A proline near the start of a helix is the landmark of this site on the target, an SRPBCC family protein from Actinomycetes. The binder is a nanobody that lies along this helix and reaches over to a neighbouring strand. All structures and binding effects described here are computed predictions, not experimental results.

Target sequence: MFTIESHVVIARAPEDVFRFVADQTNAPKWQSGLIEVRRLTPGPIGVGTEQAFVRRVAGRRFEARNRFVRFEPGRLVAFEINDGSISGDVEYRVEPHSAGTLLTCVMRMTTHGLTRLAEPILRRAIEREVRQSDPELVAILESEAESSAGLASAA

Starting nanobody: QVQLQESGGGLVQAGGSLRLSCAASGNTSNIYVMGWYRQAPGKEREFVASITRRGSTYYADSVKGRFTISRDNAKNTVYLQMNSLKPEDTAVYYCAVKVALWDGPLETTTYWGQGTQVTVSS

The two are predicted to dock like this:
Amino acid sequence: MFTIESHVVIARAPEDVFRFVADQTNAPKWQSGLIEVRRLTPGPIGVGTEQAFVRRVAGRRFEARNRFVRFEPGRLVAFEINDGSISGDVEYRVEPHSAGTLLTCVMRMTTHGLTRLAEPILRRAIEREVRQSDPELVAILESEAESSAGLASAA
Amino acid sequence: QVQLQESGGGLVQAGGSLRLSCAASGNTSNIYVMGWYRQAPGKEREFVASITRRGSTYYADSVKGRFTISRDNAKNTVYLQMNSLKPEDTAVYYCAVKVALWDGPLETTTYWGQGTQVTVSS
Repeated sequence: MFTIESHVVIARAPEDVFRFVADQTNAPKWQSGLIEVRRLTPGPIGVGTEQAFVRRVAGRRFEARNRFVRFEPGRLVAFEINDGSISGDVEYRVEPHSAGTLLTCVMRMTTHGLTRLAEPILRRAIEREVRQSDPELVAILESEAESSAGLASAA
Repeated sequence: QVQLQESGGGLVQAGGSLRLSCAASGNTSNIYVMGWYRQAPGKEREFVASITRRGSTYYADSVKGRFTISRDNAKNTVYLQMNSLKPEDTAVYYCAVKVALWDGPLETTTYWGQGTQVTVSS
């Protein structure tokens, strides 16, 4: 089992950051390894919401289902992942910050079977993915605000 | 530190075109957004266009359909193609880049160019 944490400051209101992140159909816009996310359950986002995540891994399309297990509107969303080789829990939390919002992501992952032998490589690959994806998330949320407002971003 | 060098401004007749360029140098590895802003005399600096590392583009409503932003990541250069120029587009145009900082939480800072004058005559 391993844990990855990331912390990102975004110059945008917490409600806007939460709405964007909680709707996991947005994830392909900023997560580089993710092709598509489809909602599998009807109705508003909440505990029990399920989504199909489609990734390209080593040239193959791979689909996994995620289910929301914790949901506090405007503050927190968490979902479970299980594809047989990897299981985990991913939590996004938003907090007010002097520059806008502090977004925290905590990933708790467990490898199974032969995948356990490659865990250090997998951990590094996920860390690299997060480091590449987080700036794109900031870019999208801040650029959308600038485009709508027509104002220069704060220095 | 990042240094920005803008070029391509000048005087053009209404309906004409200009292409602005901005090359970034120095510590460029963490640039994740490149963009253009403008400021007319007596007005606040306003957003014109931006482009993310992955190629997502954003435009102010006043320039949509007329201006096109693009970037060359290998050269750390951003371009603004400005077509169908109007007198209202007259301003100093500033290149800006946003740099990701990994000292604690991921935070960002913005570096600004010196600006290039664009004047559109009627």

Numbering runs sequentially along each chain, without an antibody scheme. The landmark, target Pro135, meets the binder's CDR1 and CDR3 loops. CDR2 follows the helix from target Glu136 to Ser147, and the tip of CDR3 pairs with the strand at target His7 and Val9. Each variant is compared with the current lead, initially this starting design.

The first variant combines R54N and Y59R. Here the swaps sharply lower predicted binding. Binder Arg54 hydrogen-bonds to the backbone of target Lys29 and Trp30, whereas the shorter asparagine only rests against target Glu136. Position 59 also loses its backbone hydrogen bond to target Ser147, so either swap may contribute.

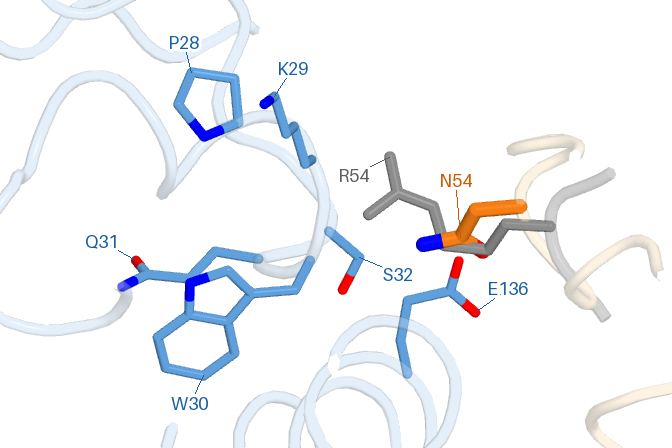
R54N near target Lys29, Trp30 and Glu136, with the old side chain gray, the new one orange and target residues blue. These views use one predicted model apiece and draw its polar contacts as dashes; only those that persist from model to model count as bonds in the text.

In the W102Y and E107W variant, predicted recognition of the target is poorer. Binder Trp102 lies against target Arg131 and Pro135, and tyrosine trades that packing for a hydrogen bond to the Arg131 backbone. Binder Trp107 keeps target Val9 and adds His97 and Ala99. Reaching more residues need not make a better interface.

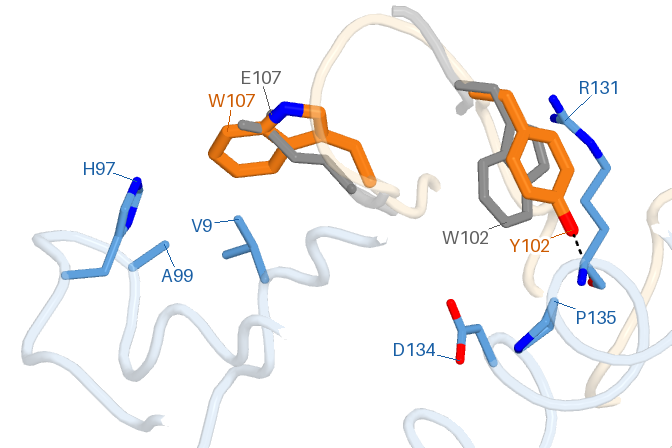
E107W and W102Y with target Val9, His97, Ala99, Arg131 and Pro135.

If Y58N and L106T were made, binding would probably be severely compromised. The variant has no reliable placement, so only the old contacts offer clues. Binder Tyr58 covers target Ser143 and Glu144, while Leu106 sits against target Val8, Asp134 and Pro135. Smaller, polar side chains plausibly cover these surfaces less well.

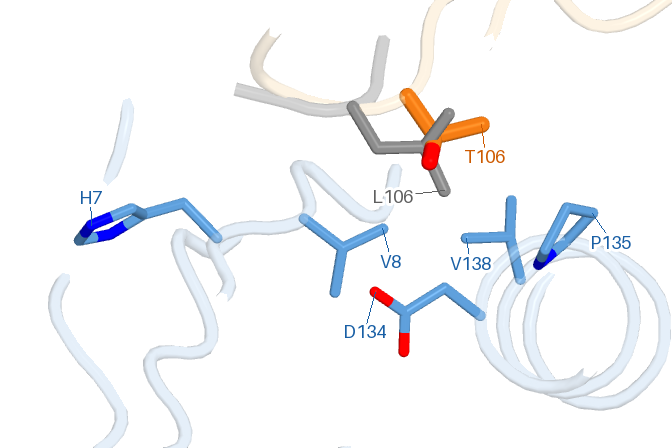
L106T among target His7, Val8, Asp134 and Pro135.

Next come R54D and E107R, which together greatly lower predicted binding and leave the binder's position uncertain. Both reverse a charge. Aspartate cannot donate arginine's side-chain hydrogen bonds and may repel target Glu136, though the swap at 107, beside target Val9, could also matter.

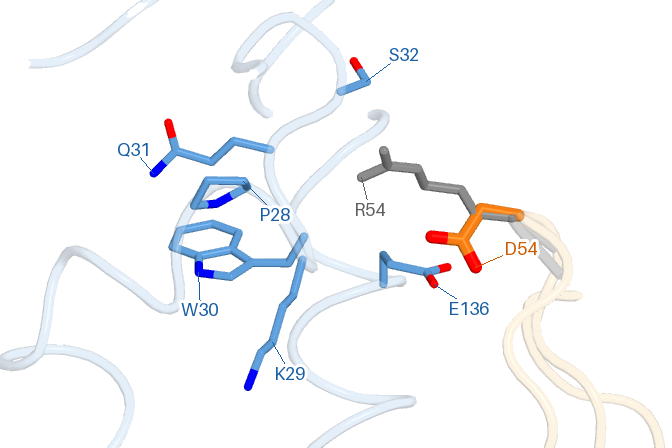
R54D, laid onto the earlier design's pose, near target Lys29, Trp30 and Glu136.

In the Y58F variant, predicted recognition is better. Without its hydroxyl, this CDR2 ring keeps target Ser143 and Glu144 and also meets Ile140. The new hydrophobic contact apparently outweighs the loss of the hydrogen bond from the binder's Tyr59 backbone to target Ser147. This variant becomes the current lead.

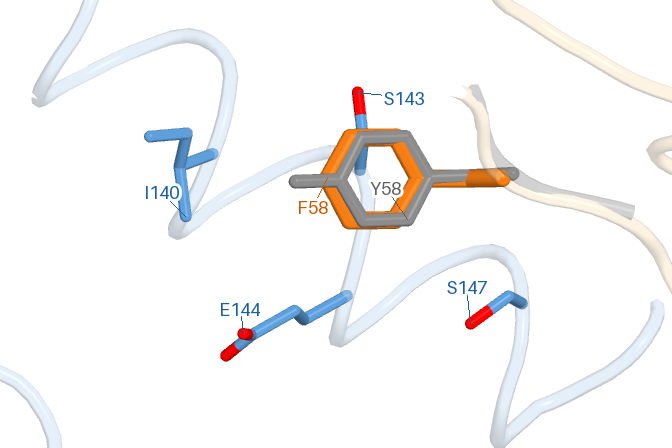
Y58F beside target Ile140, Ser143 and Glu144.

If P105T were made, binding would probably be much the same. In CDR3, Pro105 touches target His7, Val9 and Leu102, while threonine touches His7 and Val8. One set of strand contacts seems to substitute for another, and the current lead keeps proline.

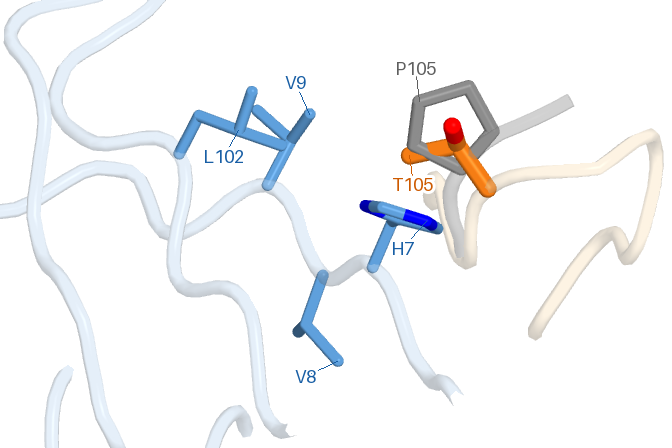
P105T with target His7, Val8, Val9 and Leu102.

Also in CDR3, A100M keeps predicted binding steady. Methionine retains target Pro135 and extends to Val138, and binder Tyr32 gains a hydrogen bond to target Glu142. However, binder Leu106 loses its backbone pairing with the strand, and Pro105 leaves target Leu102. Gains and losses may cancel, and the swap is not kept.

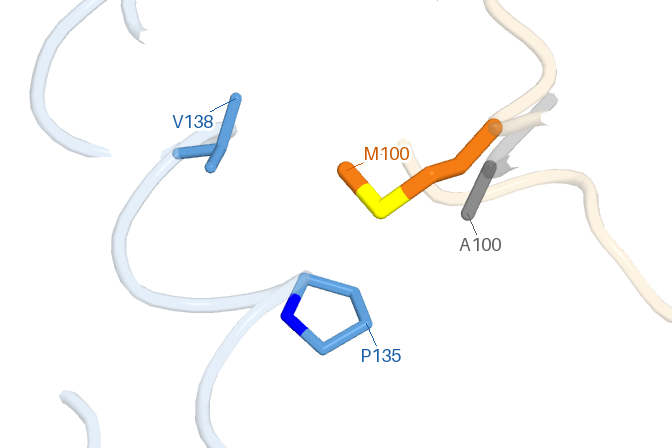
A100M beside target Pro135 and Val138.

In the R54W and P105A variant, predicted recognition is far poorer, and no dependable arrangement emerges. The current lead's Arg54 hydrogen-bonds to the backbone of target Lys29 and lies beside acidic Glu136, a setting that may not suit a bulky, neutral ring. Since position 105 tolerates threonine, suspicion falls on R54W, although alanine is untested alone.

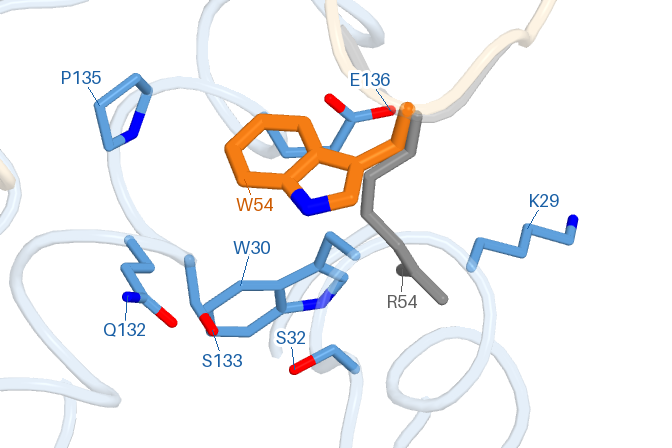
R54W, laid onto the earlier design's pose, near target Lys29, Ser32 and Glu136.

If S56G and F58L were made in CDR2, binding would probably be badly compromised. Binder Ser56 only grazes target Glu136, whereas Phe58 covers target Ile140, Ser143 and Glu144. The variant cannot be placed with confidence. Glycine might loosen the loop, or leucine might fit the helix poorly, and this pair cannot separate the two.

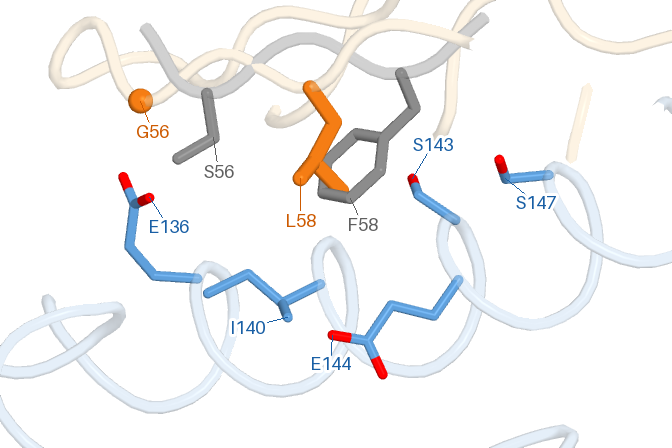
F58L and S56G with target Glu136, Ile140, Ser143 and Glu144.

Here Y59H leaves predicted binding about level. In the current lead this CDR2 position makes only glancing contact with target Ser147, and histidine does likewise. Little seems to be at stake, and tyrosine stays.

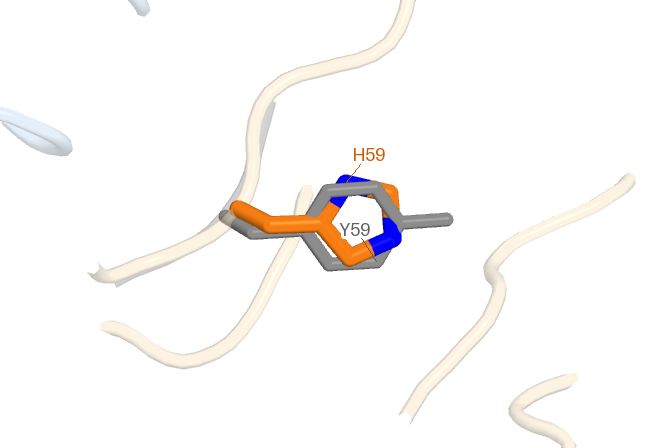
Y59H, with no target residue close enough to be drawn.

In the variant joining A100M and P105T, predicted recognition is intact but no better. Binder Met100 again reaches target Val138, but Thr105 scarcely meets target Val9, and binder Leu106 loses its strand hydrogen bonds and its contact with target Asp134. Two neutral swaps remain neutral together, and neither is kept.

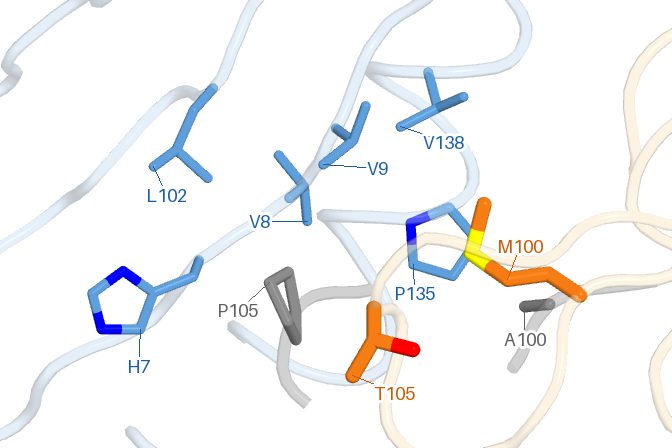
P105T and A100M with target His7, Val9, Pro135 and Val138.

If F58L were made alone, binding would probably be severely compromised. The ring's packing against target Ile140, Ser143 and Glu144 gives way to an unresolved interface, so this swap does the damage even without S56G. Leucine is hydrophobic too, which suggests that this patch needs a broad, flat aromatic face.

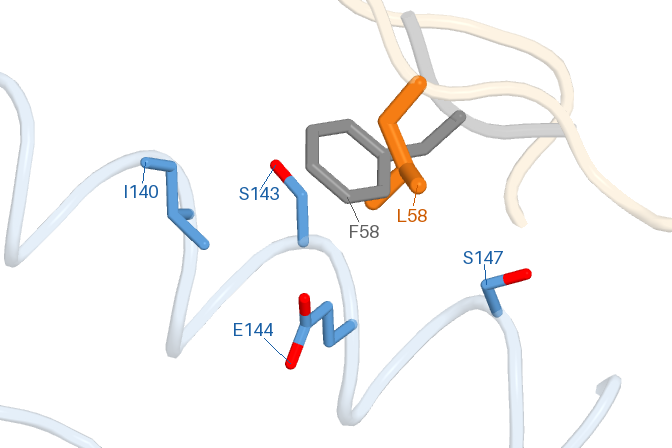
F58L beside target Ile140, Ser143 and Glu144.

Elsewhere in CDR2, T52Y sharply lowers predicted binding. Binder Thr52 hydrogen-bonds to target Glu136 and nestles against Ala139. With tyrosine there is no trustworthy model of the complex, perhaps because a large ring cannot fit so close to the helix.

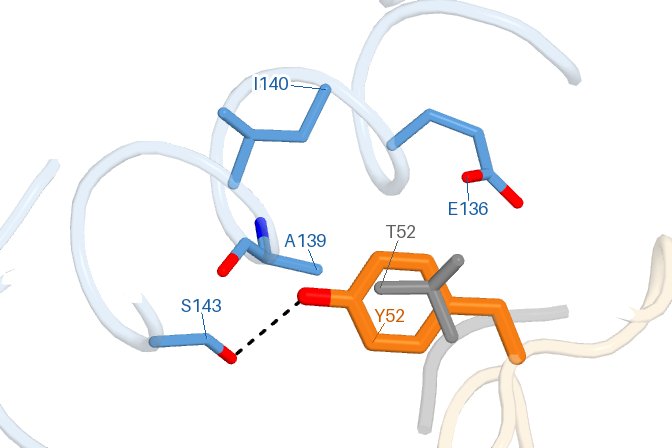
T52Y near target Glu136, Ala139 and Ile140.

In the V33N and W102S variant, predicted recognition is better. In CDR1, Asn33 keeps valine's contact with target Ala139, and its amide adds a hydrogen bond to Ser143. In CDR3, Ser102 gives up tryptophan's contacts and finds no steady partner. Binder Pro105 shifts from target His7 and Leu102 toward Val8, Asp134 and Pro135, while binder Tyr37 leaves target Ala152. The gain could come from the new bond, the resettled loop or both. Both swaps pass into the current lead.

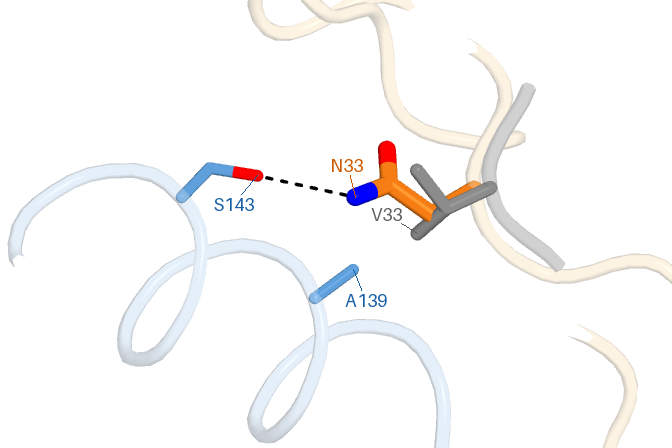
V33N beside target Ala139 and Ser143.

If P105T were made in this new setting, binding would probably be essentially untouched. Threonine holds target Pro135 and Val138 but lets go of Val8 and Asp134. The contacts do not explain why this costs so little. Proline stays.

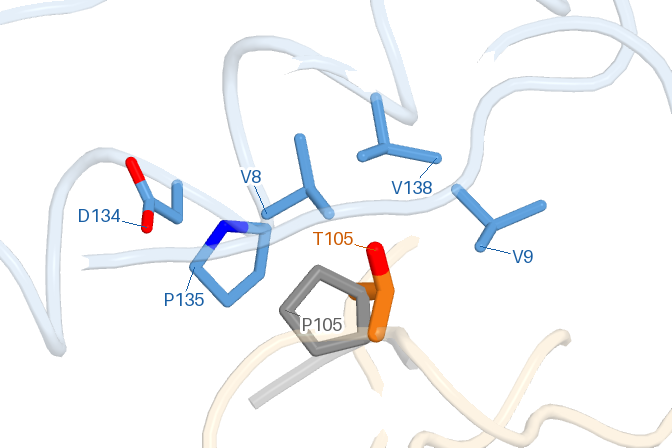
P105T with target Val8, Asp134, Pro135 and Val138.

Here T52P keeps predicted binding steady. Proline retains target Ala139 but loses the hydrogen bond to Glu136. Binder Lys98 also loses its salt bridge to target Glu142, and Pro105 its contact with target Asp134. Compactness may matter more at position 52 than the hydroxyl does. The current lead keeps threonine.

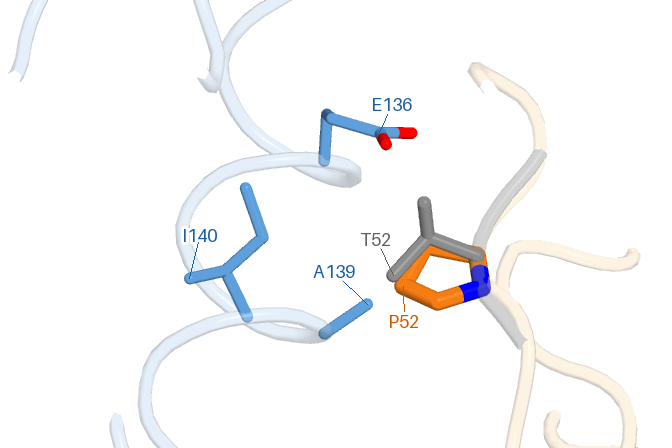
T52P near target Glu136, Ala139 and Ile140.

In the T52F variant, predicted recognition is far poorer. Threonine's close fit against target Glu136 and Ala139 is replaced by no credible bound arrangement. Phenylalanine and tyrosine fare alike while proline is tolerated, which points to crowding as the likely cause.

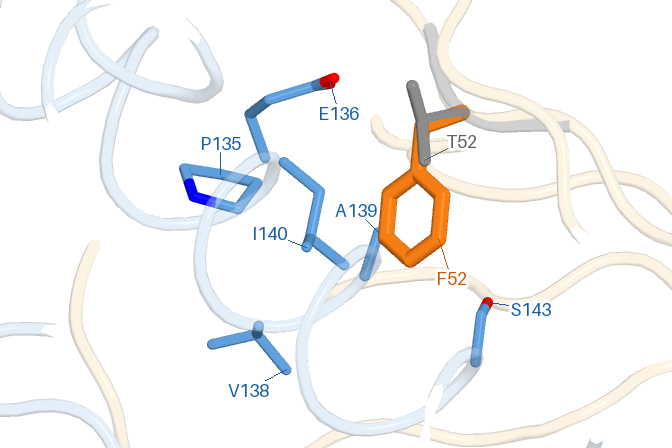
T52F, laid onto the earlier design's pose, near target Glu136, Ala139 and Ile140.

The best design overall carries V33N, Y58F and W102S. It is predicted to bind better than the starting nanobody, and its interface is modelled with confidence.

Final sequence: QVQLQESGGGLVQAGGSLRLSCAASGNTSNIYNMGWYRQAPGKEREFVASITRRGSTFYADSVKGRFTISRDNAKNTVYLQMNSLKPEDTAVYYCAVKVALSDGPLETTTYWGQGTQVTVSS

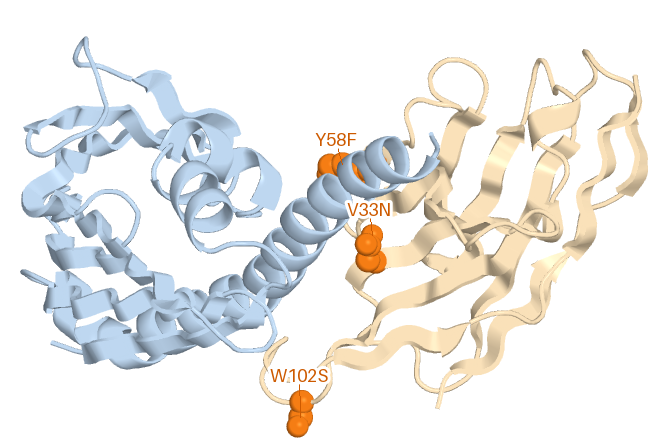
The whole final complex, with the target pale blue, the binder pale orange and the side chains that differ from the start as orange spheres.

The predictions favor a binder that fits closely along the target helix. Binder position 58 wants an aromatic ring, preferably phenylalanine, against target Ile140, Ser143 and Glu144. Position 52 wants a compact side chain beside target Ala139. Arginine at 54 reaches the target backbone around Lys29, and every variant replacing it fares far worse, though always with a second swap. Asparagine at 33, bonded to target Ser143, is favored together with serine at 102.

Around these positions, binder Tyr32 covers target Pro135, binder Tyr37 and Phe47 meet target Glu146, and binder Lys98 forms salt bridges with target Glu142 and Glu146, although no swap tests these roles. Binder positions 59, 100 and 105 accept the single swaps tried, without gain. What the predictions argue against is a bulky ring at 52, the loss of the ring at 58 and, less certainly, giving up the long, positively charged side chain at 54.